Client: The target is an archaeal MoaD/ThiS family protein: MDLFIQKFNQSLFYYSIGFMRIKVALYPEKNNSDLKIKSENATVLDVLTKLNIKPDTVIVMRDSKPIPVDDNINDGDKLKIIKVASGG

The starting nanobody, numbered sequentially along its chain, is: QVQLVESGGGLVQAGDSLRLSCAASGLTVSNYIMGWFRQAPGREREFVASIVWEDVDLYGTDSVKGRFAISRDNAKNTMYLQMNSLKPEDTAVYYCAASKSGPFEDDYDYWGQGTQVTVSS

The predicted pose of the binder on its target:
């Protein structure tokens, strides 16, 4: 593939992206989905809003680490959304 | 008053397909998170699939996701579960349910009475 074709394909890629794809898994239900999120300034909070999840009812994990709701998300992220008990 | 009525269950053989329906009245299915759950005897109720608004489908396991498909027909105010390649372990009572608040099982306020699916080997 010559350099011109590579630049052209990159331009088509940027033109075609208006969103990113991430994977989410909800616990304890152990369900999963691929989500489409707009690329600009997407945060964990945007993911929770799309799923109709109240932020104060869950812990969100990426790479086995909890992340805050204002953290940015990236294309291909895998998030675990874990319901916390409402005992208190 | 809200009413959810499941139908389409029955006795089938392994490898068969069934399509379950959930007819709703008293709510508009496009305004709710709609879900399917199932319960086999002696087991806890488990999540099967849901539609969160227009564009998010959730499935309980990768095996279910590859064999089952959730959908809805807003004009008929009805949700469906297409079940393909059925296995004996799919034997259960299947419930449709609706939530206004969130996608977790505890968020579902309205439940149907269930339809039996039995898969023989």
């Amino acid at each position: 593939m010559d350099l011109f074709i590579q630049k052209f394909n990159q331009s088509l890629f940027y033109y075609s992206i208006g969103f990113m794809r991430i994977k989410v898994a909800l616990y304890p239900e152990k369900n999963n989905s691929d989500l489409k999120i707009k690329s600009e300034n997407a945060t964990v909070l945007d993911v929770l809003t799309k799923l109709n999840i109240k932020p104060d009812t869950v812990i969100v994990m990426r790479d086995s680490k909890p992340i805050p709701v204002d953290d940015n998300i990236n294309d291909g992220d895998k998030l675990k959304i874990i319901k916390v008990a409402s005992g208190g | 008053q809200v009413q959810l009525v499941e139908s389409g269950g029955g006795l089938v053989q392994a490898g068969d397909s069934l399509r379950l329906s959930c007819a709703a009245s008293g709510l508009t299915v496009s305004n709710y998170i709609m879900g399917w759950f199932r319960q086999a005897p002696g087991r806890e109720r488990e999540f099967v699939a849901s539609i969160v608004w227009e564009d998010v489908d959730l499935y309980g396991t990768d095996s279910v996701k590859g064999r089952f498909a959730i959908s809805r027909d807003n004009a008929k105010n009805t949700m469906y579960l297409q079940m393909n390649s059925l296995k004996p372990e799919d034997t259960a009572v299947y419930y449709c349910a609706a939530s206004k608040s969130g996608p977790f099982e505890d968020d579902y306020d309205y439940w149907g009475q269930g339809t039996q699916v039995t898969v023989s080997s």

Consultant: All structures and effects on binding here are computed estimates, untested by experiment.

Client: After E105P in CDR3, is binding predicted to go down?

Consultant: No, it stays level. The binder's Glu105 packs against the target's Glu29 and hydrogen-bonds to it through the backbone, but also brings two negative charges together. Proline keeps the packing and removes both the repulsion and the bond, which may cancel out. The starting design remains the parent for the next change.

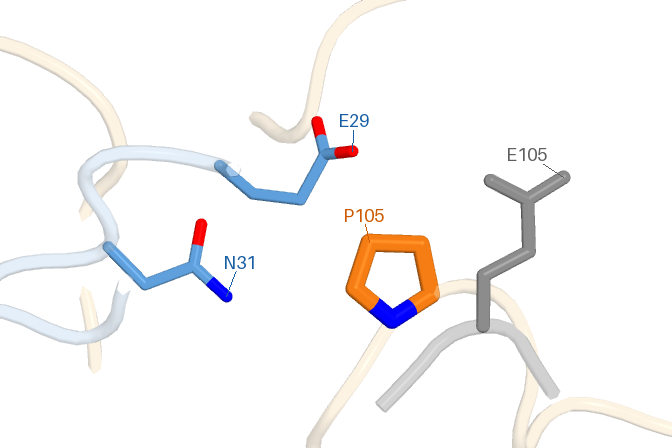
E105P beside the target's Glu29 and Asn31, with the old side chain gray, the new one orange and target residues blue. Dashes in these pictures mark polar contacts in a single prediction; the text goes by what most predictions agree on, which may be fewer bonds.

Client: With P103L, also in CDR3, should the binder attach better?

Consultant: No, it is predicted to attach less well. Pro103 rests on the target's hydrophobic Leu26 and Ile53. Leucine is hydrophobic too, yet gives no reliable pose, so proline's compact shape or its restraint on the loop probably matters.

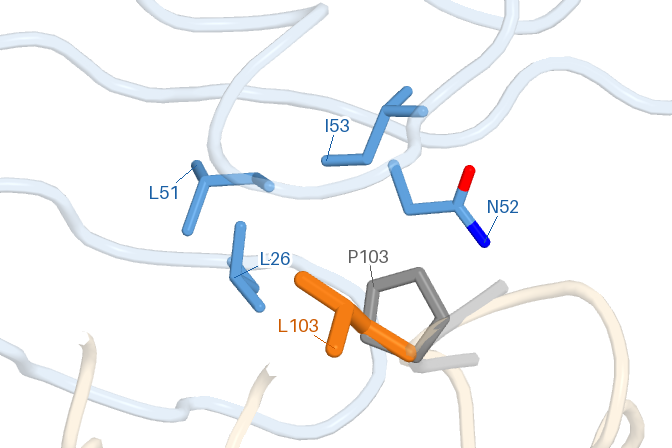
P103L near the target's Leu26, Leu51, Asn52 and Ile53.

Client: Is the W53N variant, in CDR2, predicted to improve on the parent?

Consultant: Yes, it is an improvement. Trp53 packs against the target's Asn52, whereas asparagine hydrogen-bonds to the backbone of the target's Lys50. A small polar group seems to suit this helix end better than a bulky ring. This variant becomes the parent.

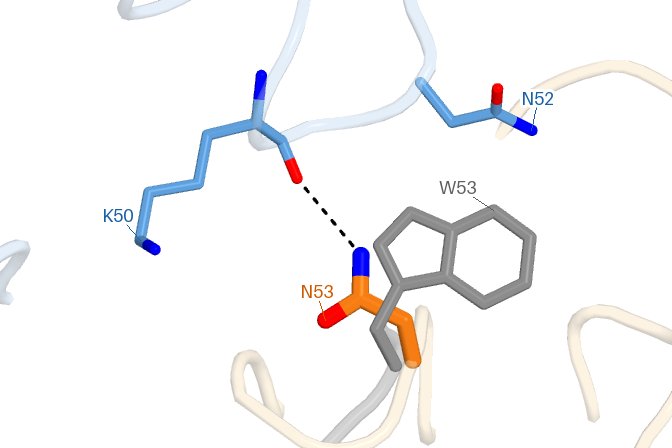
W53N with the target's Lys50 and Asn52.

Client: Does D55E lower the predicted binding?

Consultant: No, it holds steady. Asp55 in CDR2 forms a salt bridge with the target's Lys50, and so does glutamate. The flexible lysine presumably accommodates either length of acid. The parent keeps Asp55.

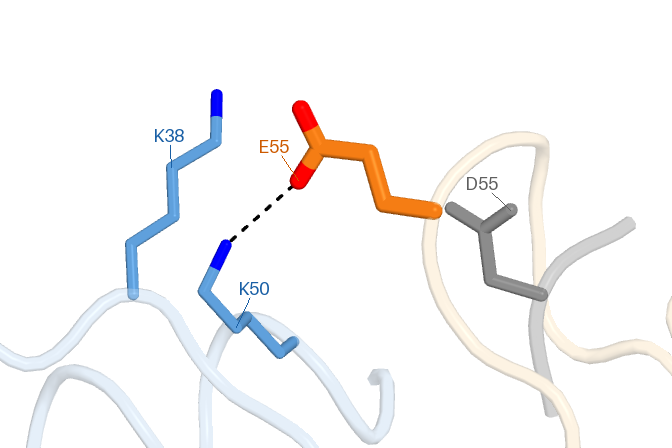
D55E with the target's Lys38 and Lys50.

Client: Is the binder expected to hold on better after L58V?

Consultant: No, less well. In the parent, Leu58 of CDR2 lies against the target's strand residues Asn31 and Ser33. Valine touches only Ser33, so it appears too short to cover this stretch. Leucine stays.

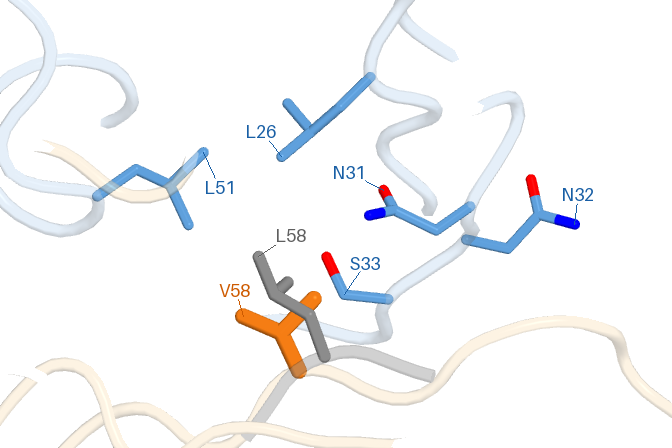
L58V among the target's Leu26, Asn31, Asn32, Ser33 and Leu51.

Client: Do the predictions put D107Q ahead of the parent?

Consultant: No, they are roughly equal. Asp107 in CDR3 makes a salt bridge with the target's Lys83, while neutral glutamine finds no lasting contact. That suggests the bridge adds little, as is common for charge pairs exposed to water. The change is not kept.

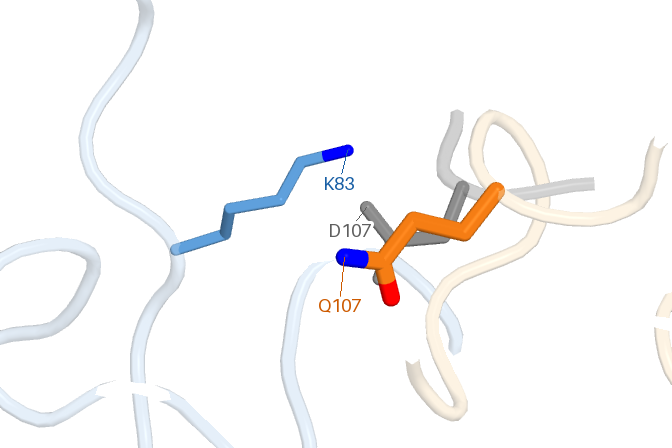
D107Q and the target's Lys83.

Client: What about V56Q: does modelled binding drop?

Consultant: Yes, it drops. Val56 in CDR2 packs against the target's Leu35 and Lys50, whose long carbon chain can serve as a hydrophobic surface. The glutamine variant cannot be placed with confidence, but a longer, polar side chain is plausibly a poor match there.

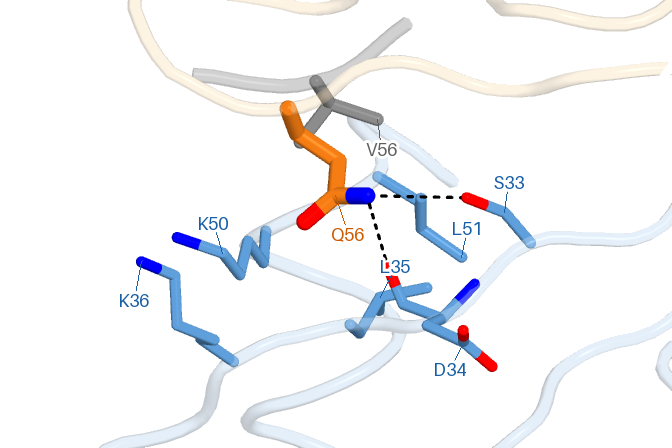
V56Q near the target's Ser33, Asp34, Leu35, Lys36, Lys50 and Leu51.

Client: Would F104L make the binder attach more firmly?

Consultant: No, it is predicted to attach far less well. Phe104 in CDR3 nestles among the target's Glu29, Ile53, Val58 and Lys83. With leucine, no trustworthy pose emerges. Hydrophobicity alone seems insufficient, and the broad, flat ring may be needed to span these residues.

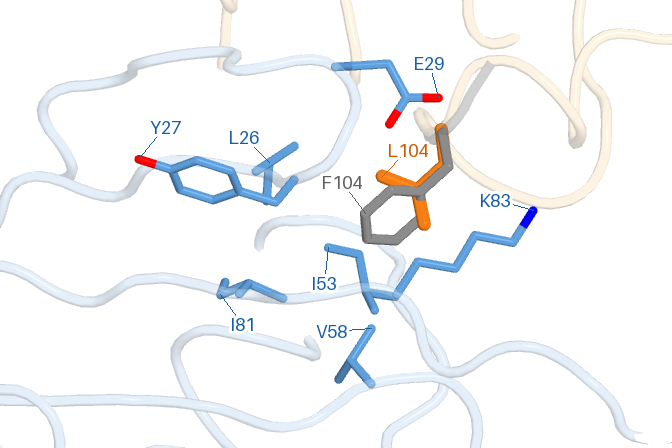
F104L amid the target's Leu26, Tyr27, Glu29, Ile53, Val58, Ile81 and Lys83.

Client: Is D107W a predicted improvement on the parent?

Consultant: No, a step backward. Tryptophan trades the salt bridge for packing on the target's Thr57 and Lys83, and the binder's Ser101 loses its backbone hydrogen bond to the target's Asn52. Since glutamine gives up the bridge harmlessly, the likelier cause is bulk shifting the loop.

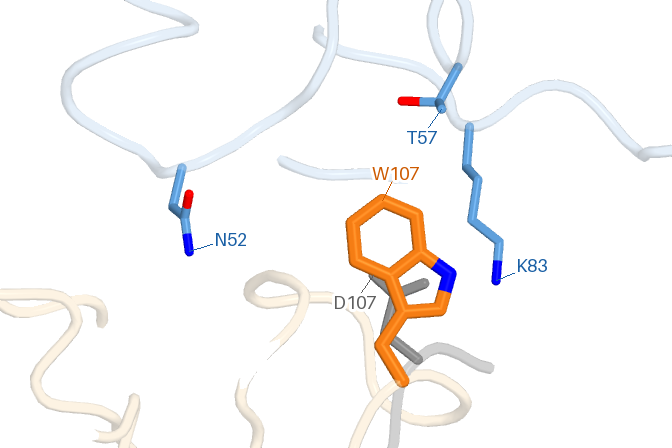
D107W with the target's Asn52, Thr57 and Lys83.

Client: After P103F, does computed binding go down?

Consultant: Yes, steeply. Proline's fit against the target's Leu26 and Ile53 gives way to an uncertain pose, as it does with leucine. The larger replacement costs more, which suggests limited room, although both also remove proline's backbone restraint.

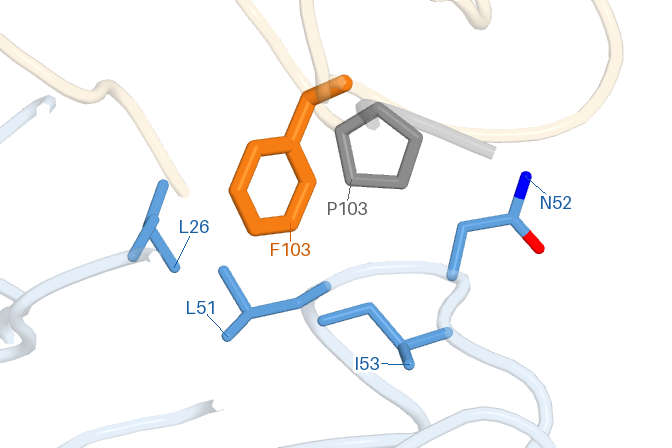
P103F beside the target's Leu26, Leu51, Asn52 and Ile53.

Client: In CDR1, should I33F help the binder attach?

Consultant: No, predicted attachment is weaker. Ile33 packs on the target's Asn52, and phenylalanine reaches both Asn52 and Leu51. The contacts do not explain the decline, but they show that touching more of the target is no guarantee of a gain. Isoleucine stays.

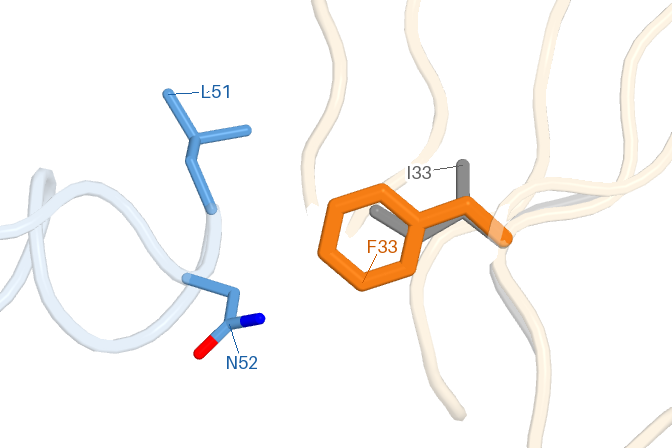
I33F near the target's Leu51 and Asn52, with the old binder laid onto the new pose.

Client: Does the E105T variant come out ahead of the parent?

Consultant: Yes, it is a predicted improvement. Threonine keeps the packing and backbone hydrogen bond to the target's Glu29, removes the like charge, and adds a hydrogen bond from its side chain. Unlike proline, it seems to relieve the repulsion without giving up a contact. The parent now carries W53N+E105T.

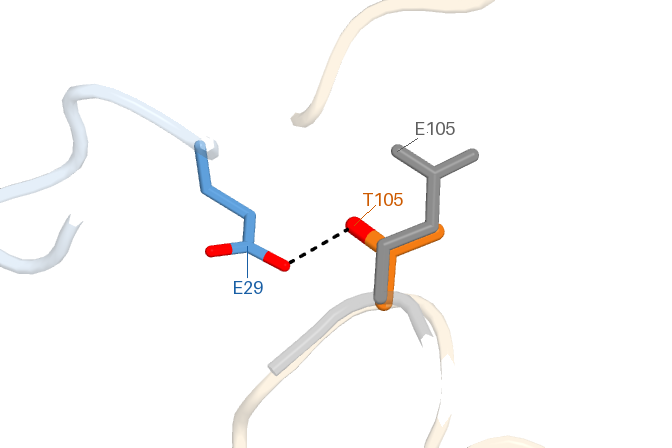
E105T and the target's Glu29.

Client: From there, is T105I expected to reduce binding?

Consultant: Yes, it goes down. Isoleucine retains the backbone bond and the packing against the target's Glu29, but has no hydroxyl for the side-chain bond. Losing that bond is the probable cost, though the extra size could contribute.

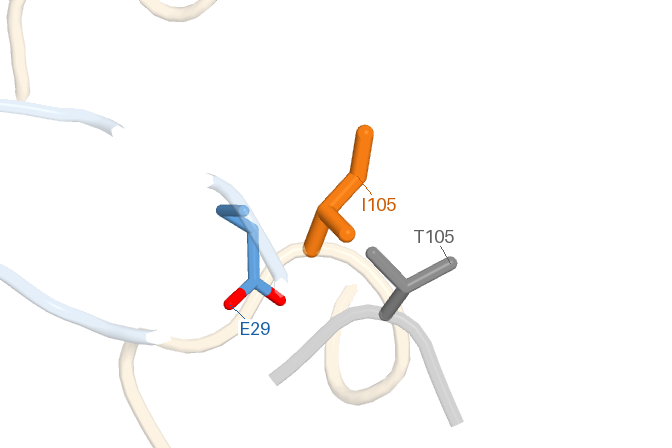
T105I next to the target's Glu29.

Client: Does the binder attach better with F104P?

Consultant: No, far less well in the prediction. In this parent, Phe104 contacts the target's Leu26 as well as Glu29, Ile53, Val58 and Lys83. Proline leaves the pose unresolved. It probably cannot fill that space, and a second consecutive proline may also distort CDR3.

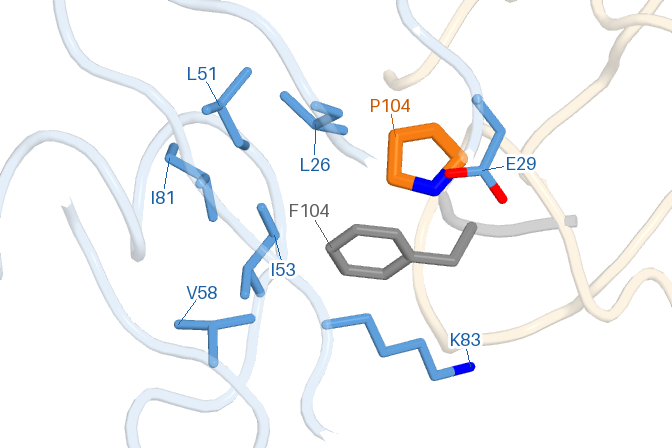
F104P laid onto the parent's pose, among the target's Leu26, Glu29, Leu51, Ile53, Val58, Ile81 and Lys83.

Client: And is F104D predicted to beat the parent?

Consultant: No, it is a large step backward, again without a dependable pose. Aspartate could in principle pair with the target's Lys83, but it would put a charge near Glu29 and the hydrophobic Leu26, Ile53 and Val58. All three replacements lack the aromatic ring, which is likely their shared problem.

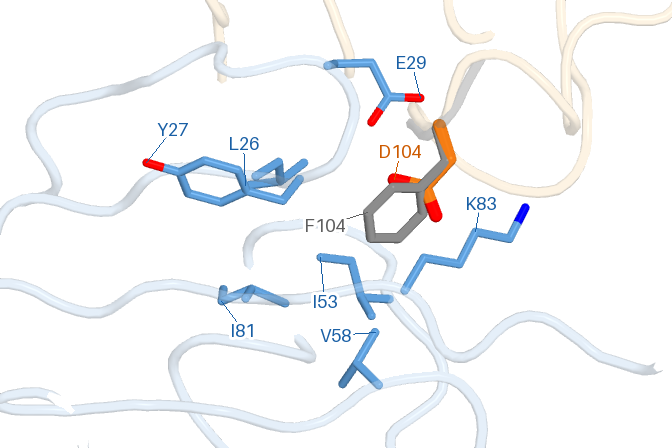
F104D laid onto the parent's pose, among the target's Leu26, Tyr27, Glu29, Ile53, Val58, Ile81 and Lys83.

Client: After Y59K in CDR2, is binding predicted to fall?

Consultant: No, it rises instead. Tyr59 pairs backbone to backbone with the target's Asn32. Lysine keeps that pairing, and its backbone makes a further hydrogen bond to Asn32. Elsewhere, the binder's Leu58 gains packing on the target's Leu26, while the Asp55 bridge to the target's Lys50 disappears. The lysine side chain shows no contact of its own, so the benefit may come from CDR2 settling differently. Y59K joins the parent.

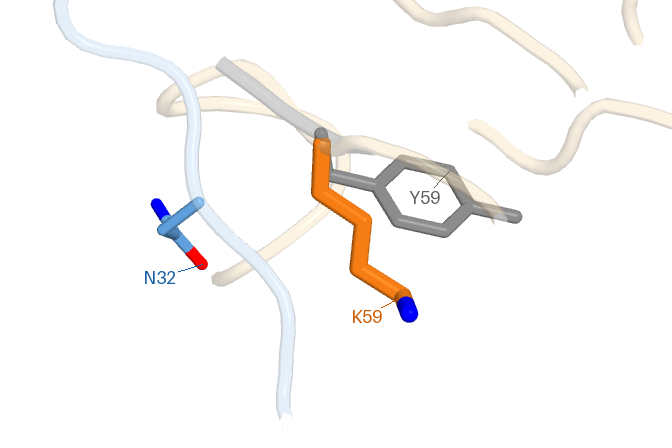
Y59K and the target's Asn32.

Client: Should G102F, in CDR3, give better attachment?

Consultant: No, predicted attachment is much poorer. Gly102 only grazes the target's Asn52. Phenylalanine packs on the target's Lys54 and the Asp55 salt bridge returns, but the binder's Ile33 loses its contact with Asn52. The loop may need glycine's small size or backbone freedom to sit properly.

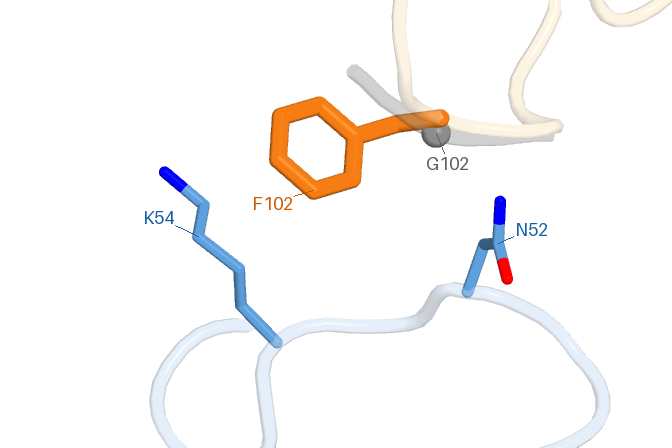
G102F with the target's Asn52 and Lys54.

Client: Is the T105V variant an improvement in the predictions?

Consultant: No, a step back. Valine is nearly threonine's shape, with a methyl in place of the hydroxyl. It keeps the packing and backbone bond to the target's Glu29 and loses the side-chain bond. Together with isoleucine, this points to the hydroxyl as the useful feature, so Thr105 stays.

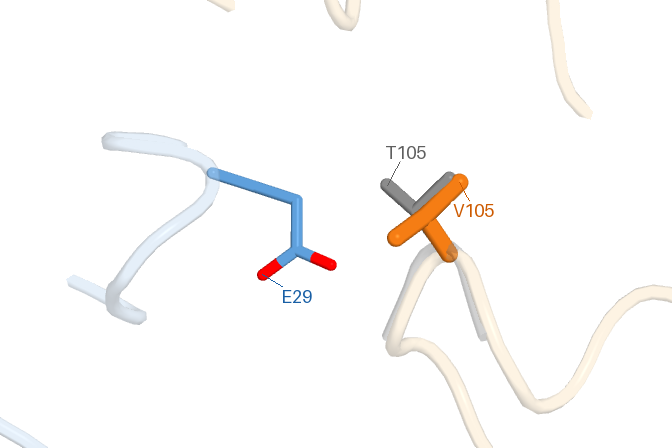
T105V beside the target's Glu29.

Client: Which design is best overall?

Consultant: The W53N+Y59K+E105T variant, which has a confidently modelled interface and is predicted to bind far better than the start. Its sequence is: QVQLVESGGGLVQAGDSLRLSCAASGLTVSNYIMGWFRQAPGREREFVASIVNEDVDLKGTDSVKGRFAISRDNAKNTMYLQMNSLKPEDTAVYYCAASKSGPFTDDYDYWGQGTQVTVSS

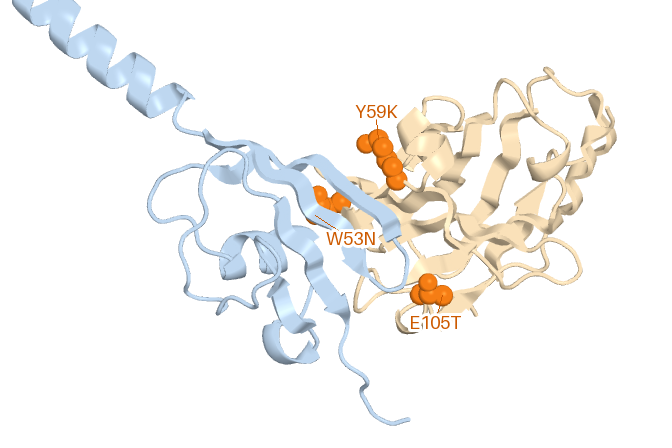
The whole final complex, with the target pale blue, the binder pale orange and the side chains that differ from the start as orange spheres.

Client: So what does this target want from a binder?

Consultant: In CDR3, the predictions favor the aromatic Phe104 against the target's Leu26, Glu29, Ile53, Val58 and Lys83, preceded by small Gly102 and compact Pro103. They favor a hydroxyl at binder position 105 to bond with the target's Glu29, and a loop that lets Ser101 keep its backbone bond to the target's Asn52.

In CDR2, they favor a small polar Asn53 for the backbone of the target's Lys50, hydrophobic Val56 against Leu35 and Lys50, and Leu58 long enough to lie along the target's strands. Lys59 is preferred to tyrosine where the backbone pairs with the target's Asn32. The salt bridges from binder positions 55 and 107 appear dispensable.

They disfavor extra bulk at binder positions 33, 102, 103 and 107, glutamine at 56, a shorter side chain at 58, an acid or a purely hydrophobic side chain in place of Thr105, and losing the ring at 104.